The target is a bacterial Imm33-like domain-containing protein.

Target sequence: MENSPYKEIQMDVCHRFRAPYYDCGWNLKLGISRNVRTGLLPIRGVRTPPENGTSGWYIWAGEEMSQAEDFFVPLHTRHIPHWCKIVIPYLGLAPGWRFIVTPDYEDVWHKDNTEE

Starting minibinder sequence: QVTVRSMDELEAYLAEVVERRQAAIRAADPARARRLFRRYGFRILFLLWQIRNGRKGAEEGPLRYAGPVDPARASRLAEEFTRRLREAYEEALR

This is the structural model for those sequences.
């Protein structure tokens, strides 16, 4: 079951980047690093194909990424406003899409764009 | 699509890709260099995290990894290739 109170905002982002809209999985889980709560920037996201019970999103902060097994922890998407509001508009991007954002930086692309 | 079946083949493939990406970053103006650095770093870090953690379908662009998992080596590759990309980015900012 999909249910997103942010559908319009998410569709606007998808339109701006000519990306297909895909339900964000408001009641599904995603993987998120605890360091998004520290204020570290930029915020990065990648949407992999959803698995049972997940939206496929992985979200983390910073220019580095820990390779630790527990770097990403599960979080229900509906709790994102309490963790990292800046990502909400981008969560409607389809599997295969990525973003990197700050309050004054925005980059959104598909995994098959290898030339940039 | 290119399928690689060992960490040695993966390292060789990524080294070649990183070299080309470093050249693109060095040739770019500062704003584009930052965008390229962030995108290329992102791709390498997430690919190697997937490989390290045994995720099916670990891929980046035309690359697919179908070899054994070596977590320590995947971590070292992530650090080394990110360092090379950062070096090119810092040069582009001078």
């Amino acid at each position: 079951m999909e249910n997103s109170p942010y559908k319009e905002i998410q569709m606007d982002v998808c339109h701006r980047f000519r990306a297909p809209y895909y339900d964000c999985g408001w009641n599904l889980k995603l993987g998120i690093s605890r360091n998004v709560r520290t204020g570290l920037l930029p915020i990065r996201g990648v949407r992999t194909p959803p698995e049972n019970g997940t939206s496929g999103w992985y979200i983390w902060a910073g220019e580095e990424m820990s390779q630790a097994e527990d770097f990403f922890v599960p979080l229900h998407t509906r709790h994102i406003p309490h963790w990292c509001k800046i990502v909400i508009p981008y969560l409607g991007l389809a599997p295969g899409w990525r973003f990197i954002v700050t309050p004054d930086y925005e980059d959104v692309w598909h995994k098959d764009n290898t030339e940039e | 699509q290119v399928t690689v079946r060992s960490m040695d083949e993966l390292e060789a493939y990524l080294a070649e890709v990183v070299e080309r990406r470093q050249a693109a970053i060095r040739a770019a103006d500062p704003a584009r260099a930052r965008r390229l650095f962030r995108r290329y770093g992102f791709r390498i870090l997430f690919l190697l995290w997937q490989i390290r953690n045994g995720r099916k379908g670990a891929e980046e662009g035309p690359l697919r990894y179908a070899g054994p998992v070596d977590p320590a080596r995947a971590s070292r590759l992530a650090e080394e290739f990110t360092r090379r990309l950062r070096e090119a980015y810092e040069e582009a900012l001078r």

All structures and binding outcomes here are computed predictions, not measurements.

## Candidate 1: position 43

The starting binder is our first template, the design to beat. We swap arginine 43 to lysine, replacing a side chain that forms a salt bridge with target Glu116 and lies near the like-charged Arg98. The swap is predicted to be neutral and is not kept. Lysine only grazes target Arg98 and Thr114, so the bridge seems dispensable.

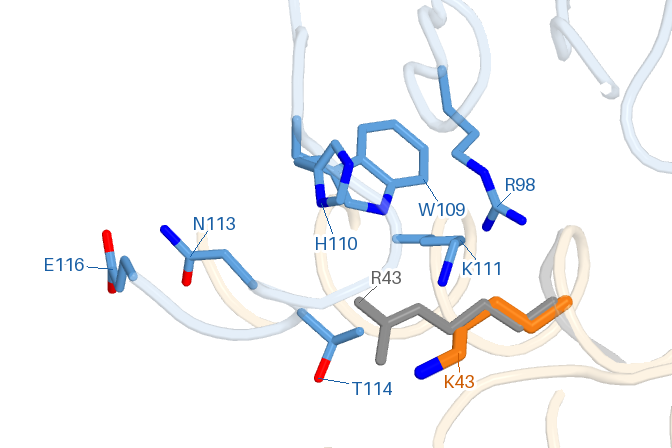
Arginine 43 to lysine near target Arg98, Thr114 and Glu116, with the old side chain gray, the new one orange and target residues blue. Only one of the repeated predictions is pictured each time, with dashes for its possible hydrogen bonds; the text follows the consensus of the predictions, so the two can differ.

## Candidate 2: position 39

Arginine 39 to glycine removes a helix 2 side chain that pairs with target Asp107 and rests against Trp109. Predicted affinity decreases sharply. No reliable bound structure emerges, but lost contacts and a more flexible helix are both plausible causes.

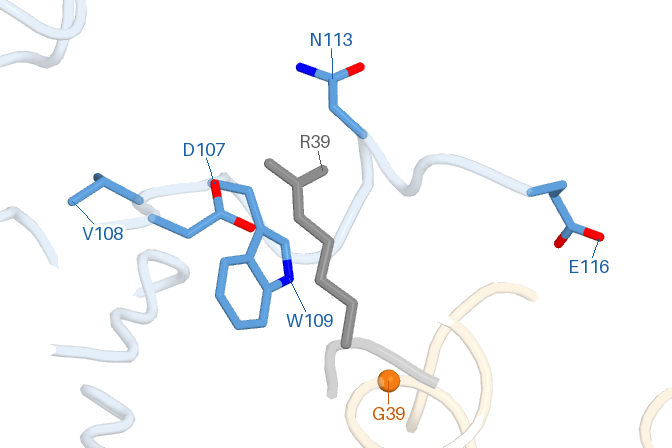
Arginine 39 to glycine beside target Asp107 and Trp109.

## Candidate 3: position 35

One turn earlier, arginine 35 to lysine alters another salt bridge to target Asp107. The calculation shows no clear preference, and the template stands. Lysine still lies against Asp107 without forming the bridge, suggesting that contact is enough here.

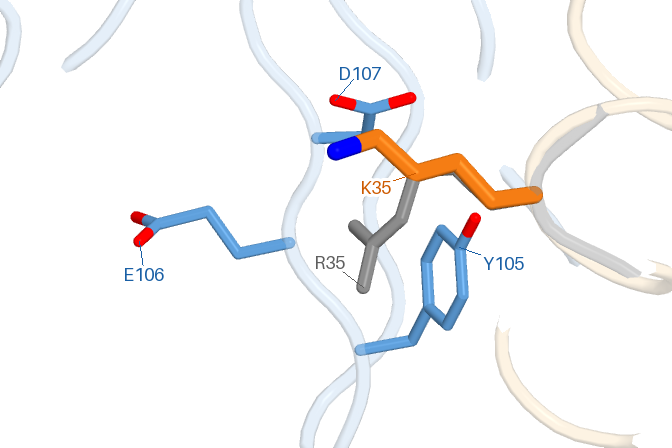
Arginine 35 to lysine near target Tyr105 and Asp107.

## Candidate 4: position 39

Arginine 39 to proline replaces the side chain spanning target Asp107 and Trp109. It is strongly disfavored by the calculation, which cannot place the binder with confidence. Besides giving up arginine's contacts, proline lacks a backbone amide hydrogen and probably disrupts the helix.

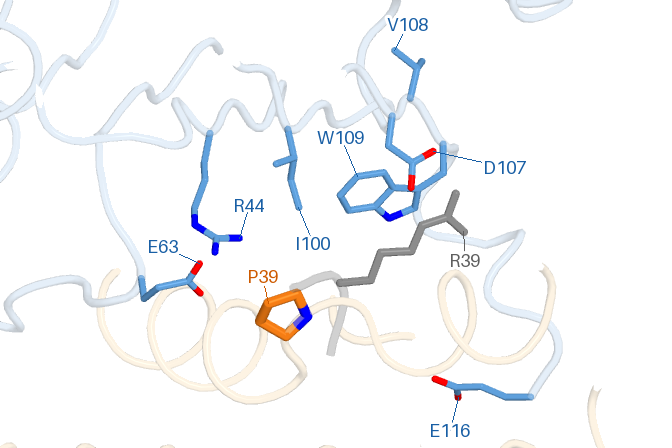
Arginine 39 to proline with target Asp107 and Trp109.

## Candidate 5: position 59

Glutamate 59 to arginine reverses a charge at a loop position with no persistent target contact. Predicted affinity is essentially unchanged, so glutamate stays. Arginine finds no lasting partner either, which likely explains the indifference.

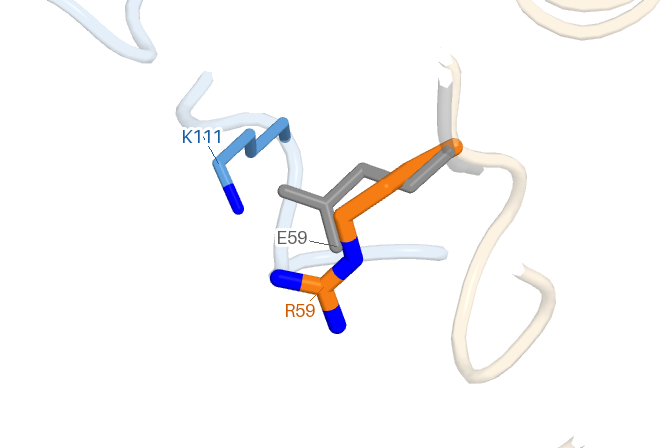
Glutamate 59 to arginine with target Lys111.

## Candidate 6: position 35

Arginine 35 to isoleucine puts a branched hydrocarbon in place of a partner of target Asp107. This is predicted to be deleterious. Isoleucine leans on target Tyr105 instead, while binder Arg34 loses that contact. Since lysine is tolerated, the position probably prefers a long, positive side chain beside the aspartate.

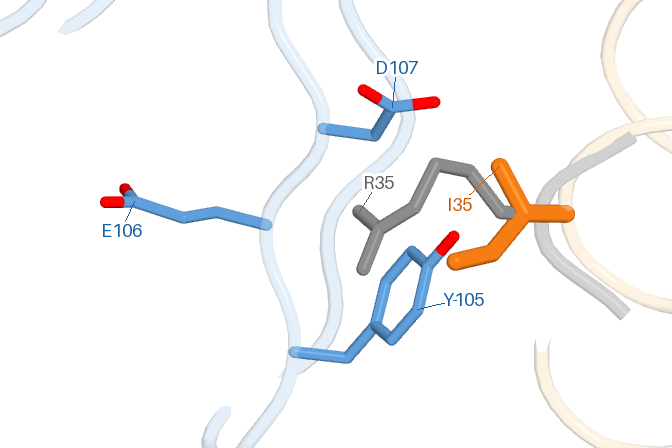
Arginine 35 to isoleucine near target Tyr105 and Asp107.

## Candidate 7: position 49

Tryptophan 49 to glutamate changes a helix 2 residue nestled against target Tyr58, Met65, Gln67 and Phe72, with a backbone hydrogen bond to Gln67. The swap is predicted to destabilize the complex greatly. Of those partners, glutamate retains only Met65 and Phe72. It covers less surface and probably pays to bring a charge into a largely nonpolar patch.

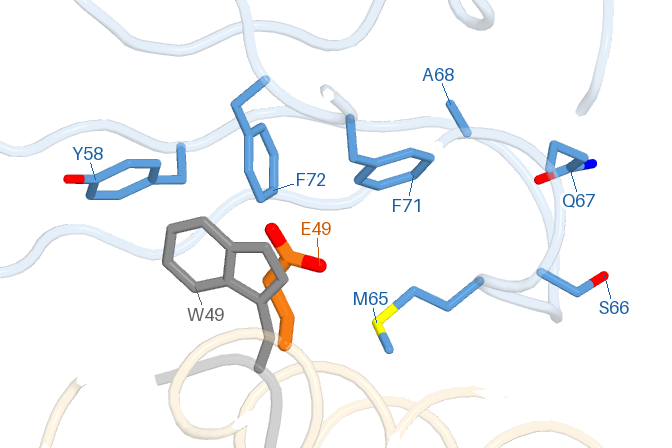
Tryptophan 49 to glutamate among target Tyr58, Met65, Gln67 and Phe72.

## Candidate 8: position 32

Arginine 32 to tyrosine replaces a helix 2 residue that just brushes target Glu115. The predicted effect is neutral, and arginine remains. Tyrosine makes a hydrogen bond to the Glu115 backbone, but such a bond may gain little over one to water.

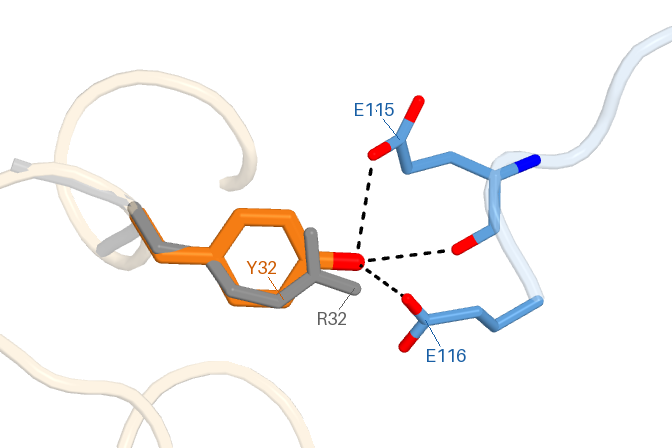
Arginine 32 to tyrosine beside target Glu115 and Glu116.

## Candidate 9: position 49

Tryptophan 49 to glutamine offers an uncharged amide where the ring meets target Tyr58, Met65, Gln67 and Phe72. Predicted affinity decreases. Glutamine touches only target Met65 and Phe71. The penalty is milder than glutamate's, suggesting that losing the ring is costly and adding negative charge compounds it.

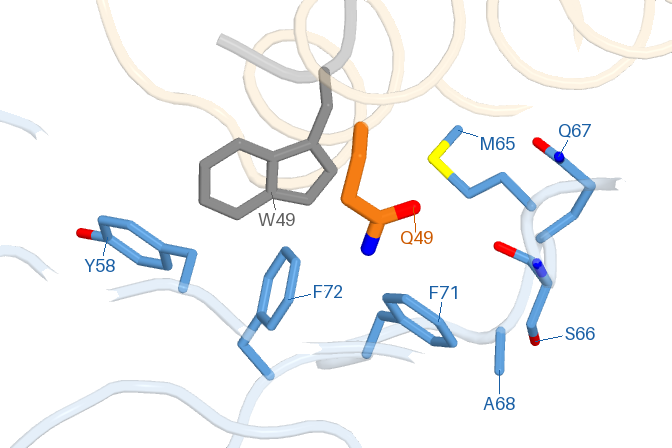
Tryptophan 49 to glutamine among target Tyr58, Met65, Phe71 and Phe72.

## Candidate 10: position 38

Arginine 38 to asparagine shortens a helix 2 residue that contacts target Pro42, Ile100 and Tyr105, pairs with Glu63 and has a backbone hydrogen bond to Arg44. The swap is predicted to be neutral and is not adopted. Asparagine keeps only the Ile100 contact, while binder Arg86 picks up target Glu63. That new bridge, and relief of repulsion from target Arg44, may offset the losses.

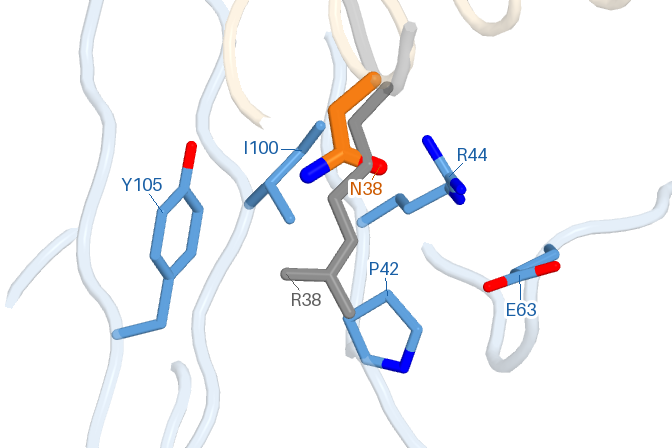
Arginine 38 to asparagine with target Pro42, Arg44, Glu63, Ile100 and Tyr105.

## Candidate 11: position 74

Alanine 74 to valine enlarges a helix 3 residue with no consistent target contact. It is favored by the calculation, and this candidate becomes the template. Valine itself only skims target Gln67, but binder Leu45 gains a backbone hydrogen bond to that residue as binder Ser75 loses touch with it. The added bulk may adjust how the helices sit, though the contacts do not settle the cause.

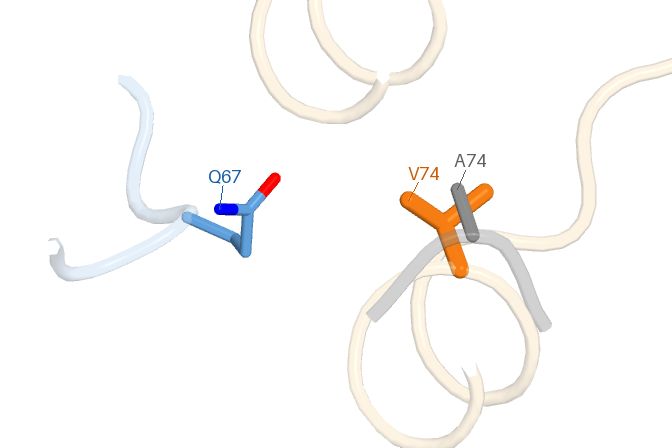
Alanine 74 to valine near target Gln67.

## Candidate 12: position 39

Next comes arginine 39 to isoleucine. In the new template, this arginine forms salt bridges with target Asp107 and Glu115 and lies against Trp109. The swap is predicted to be strongly deleterious. Isoleucine keeps the Trp109 contact but neither bridge, and binder Phe42 loses some packing. Taken with glycine and proline, this points to a need for arginine's charge and reach.

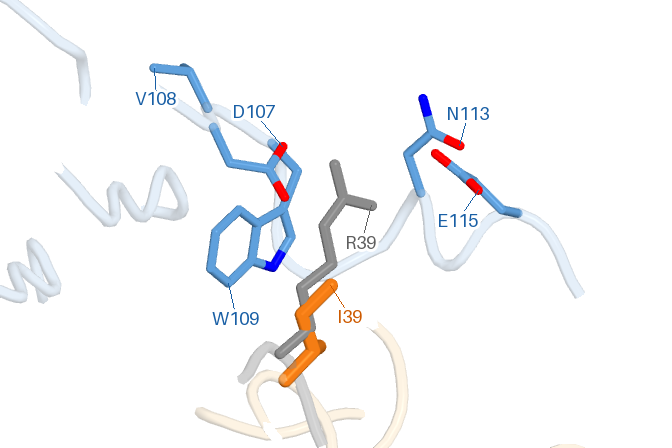
Arginine 39 to isoleucine beside target Asp107, Trp109 and Glu115.

## Candidate 13: position 37

Phenylalanine 37 to tyrosine adds a hydroxyl to a helix 2 ring that scarcely reaches target Glu63. Predicted affinity holds steady, as does the template. Tyrosine's contact is equally faint, so the hydroxyl apparently has little to do.

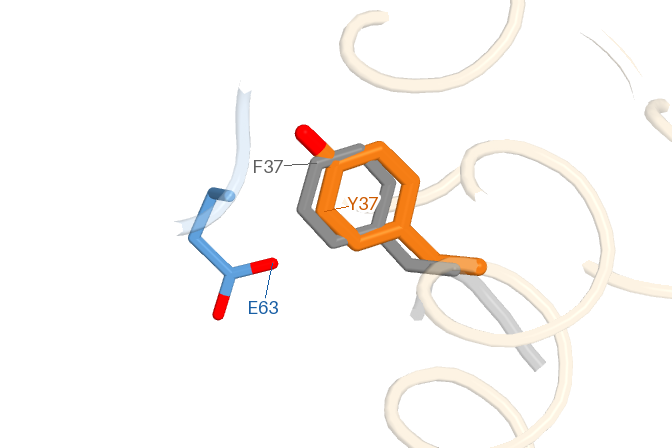
Phenylalanine 37 to tyrosine near target Glu63.

## Candidate 14: position 34

Arginine 34 to proline removes a side chain resting on target Tyr105. The calculation neither favors nor disfavors it, and it is not carried forward. Proline makes no lasting target contact, while binder Tyr40 and Asn53 gain some. Position 34 lies nearer the start of helix 2 than position 39, which may make proline easier to accommodate.

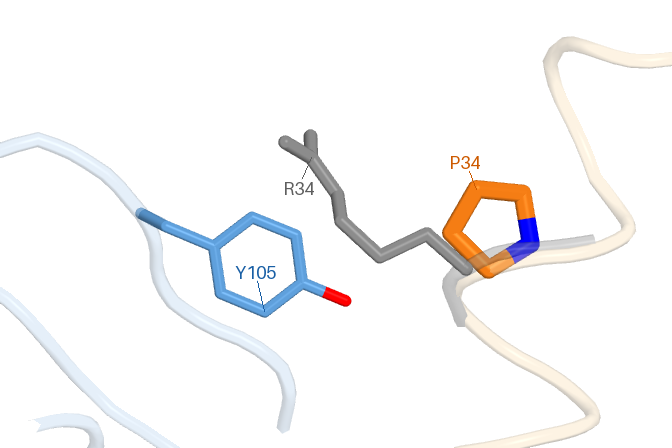
Arginine 34 to proline beside target Tyr105.

## Candidate 15: position 49

Tryptophan 49 to methionine tries a flexible, nonpolar side chain. Here tryptophan contacts target Tyr58, Met65, Gln67 and Phe72 and also hydrogen-bonds to the Ala68 backbone. The swap is predicted to destabilize the complex. Methionine preserves the Met65 and Phe72 contacts and the backbone bond to Gln67, but loses Tyr58 and Ala68. Hydrophobicity alone seems unable to replace the broad indole ring and its hydrogen bond donor.

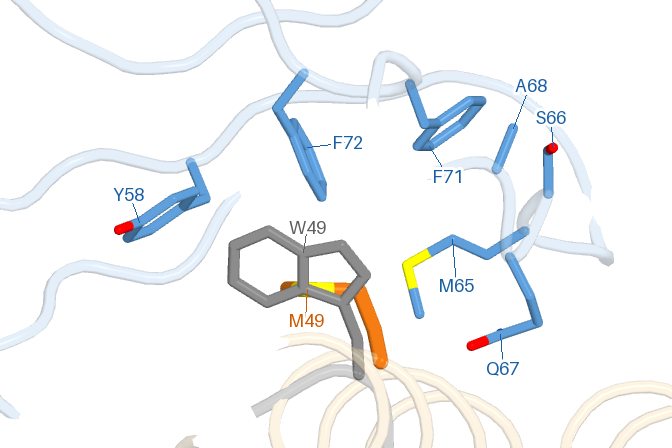
Tryptophan 49 to methionine among target Tyr58, Met65, Ala68 and Phe72.

## Candidate 16: position 42

Phenylalanine 42 to glutamine puts a polar group on helix 2 where the ring touches target Arg44, Gly45, Val46, Trp60, Arg98, Ile100 and Trp109. Predicted affinity increases, and the swap joins Val74 in the template. Glutamine keeps most of the packing and adds hydrogen bonds to target Arg44 and the Gly45 backbone. Binder Arg43 also gains one to the backbone of target Lys111. The amide probably satisfies polar groups in this pocket that a phenyl ring can only cover.

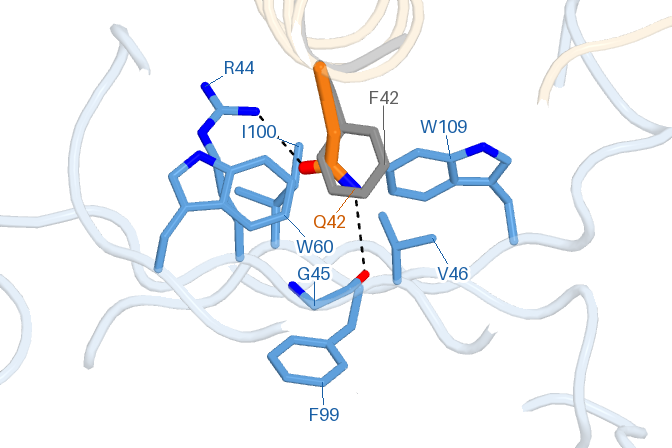
Phenylalanine 42 to glutamine among target Arg44, Gly45, Val46, Trp60, Ile100 and Trp109.

## Candidate 17: position 42

Glutamine 42 to tyrosine exchanges the amide bonded to target Arg44 and Gly45 for a hydroxyl-bearing ring. The calculation disfavors it, so glutamine stays. Tyrosine contacts target Val46, Trp60 and Trp109 and hydrogen-bonds to Arg98, but loses both of glutamine's bonds and the Ile100 contact. Where the polar group sits appears to matter more than simply having one.

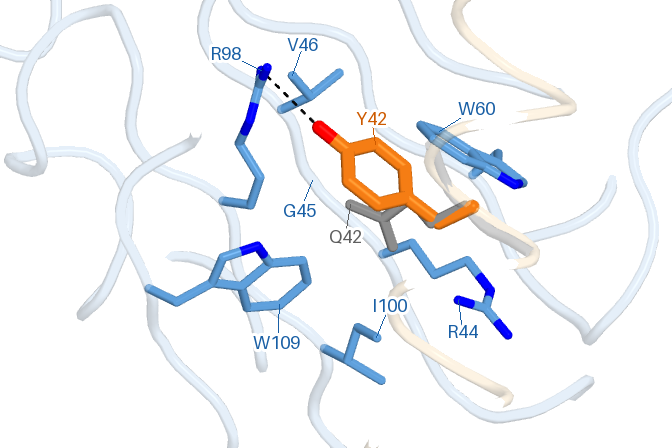
Glutamine 42 to tyrosine among target Arg44, Gly45, Trp60, Arg98 and Trp109.

## What the predictions favor

The best design carries alanine 74 to valine and phenylalanine 42 to glutamine. Its predicted affinity is far above that of the start, and its interface is modelled with confidence.

Final sequence: QVTVRSMDELEAYLAEVVERRQAAIRAADPARARRLFRRYGQRILFLLWQIRNGRKGAEEGPLRYAGPVDPARVSRLAEEFTRRLREAYEEALR

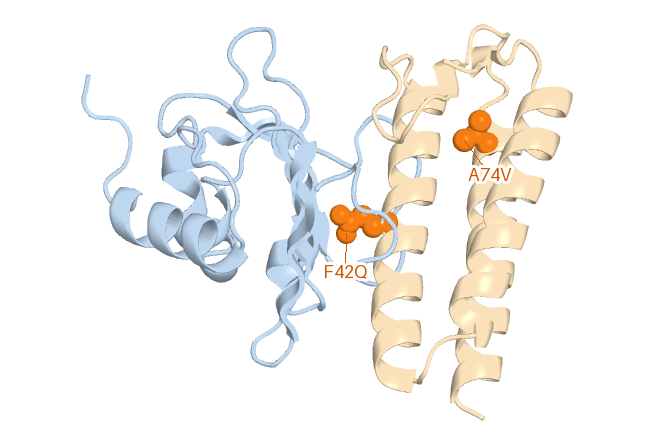
The final complex, with the target pale blue, the binder pale orange and the swapped side chains, Gln42 and Val74, as orange spheres.

The predictions favor an interface carried by binder helix 2. At position 39 they prefer arginine, reaching target Asp107 and Trp109, and at 35 a long positive side chain, either arginine or lysine. At 42 they prefer glutamine, which packs among nonpolar target residues while bonding to Arg44 and Gly45. At 49 they prefer tryptophan, spread across target Tyr58, Met65, Gln67 and Phe72. Binder Leu45 and Phe46 supply further packing, though no swap tests them. On helix 3, valine is favored over alanine at 74.

The single swaps tried at binder positions 32, 34, 37, 38, 43 and 59 make little predicted difference, even where salt bridges are lost. The calculation argues against glycine, proline or isoleucine at 39, isoleucine at 35, phenylalanine or tyrosine in place of Gln42, and smaller side chains at 49, especially a negatively charged one.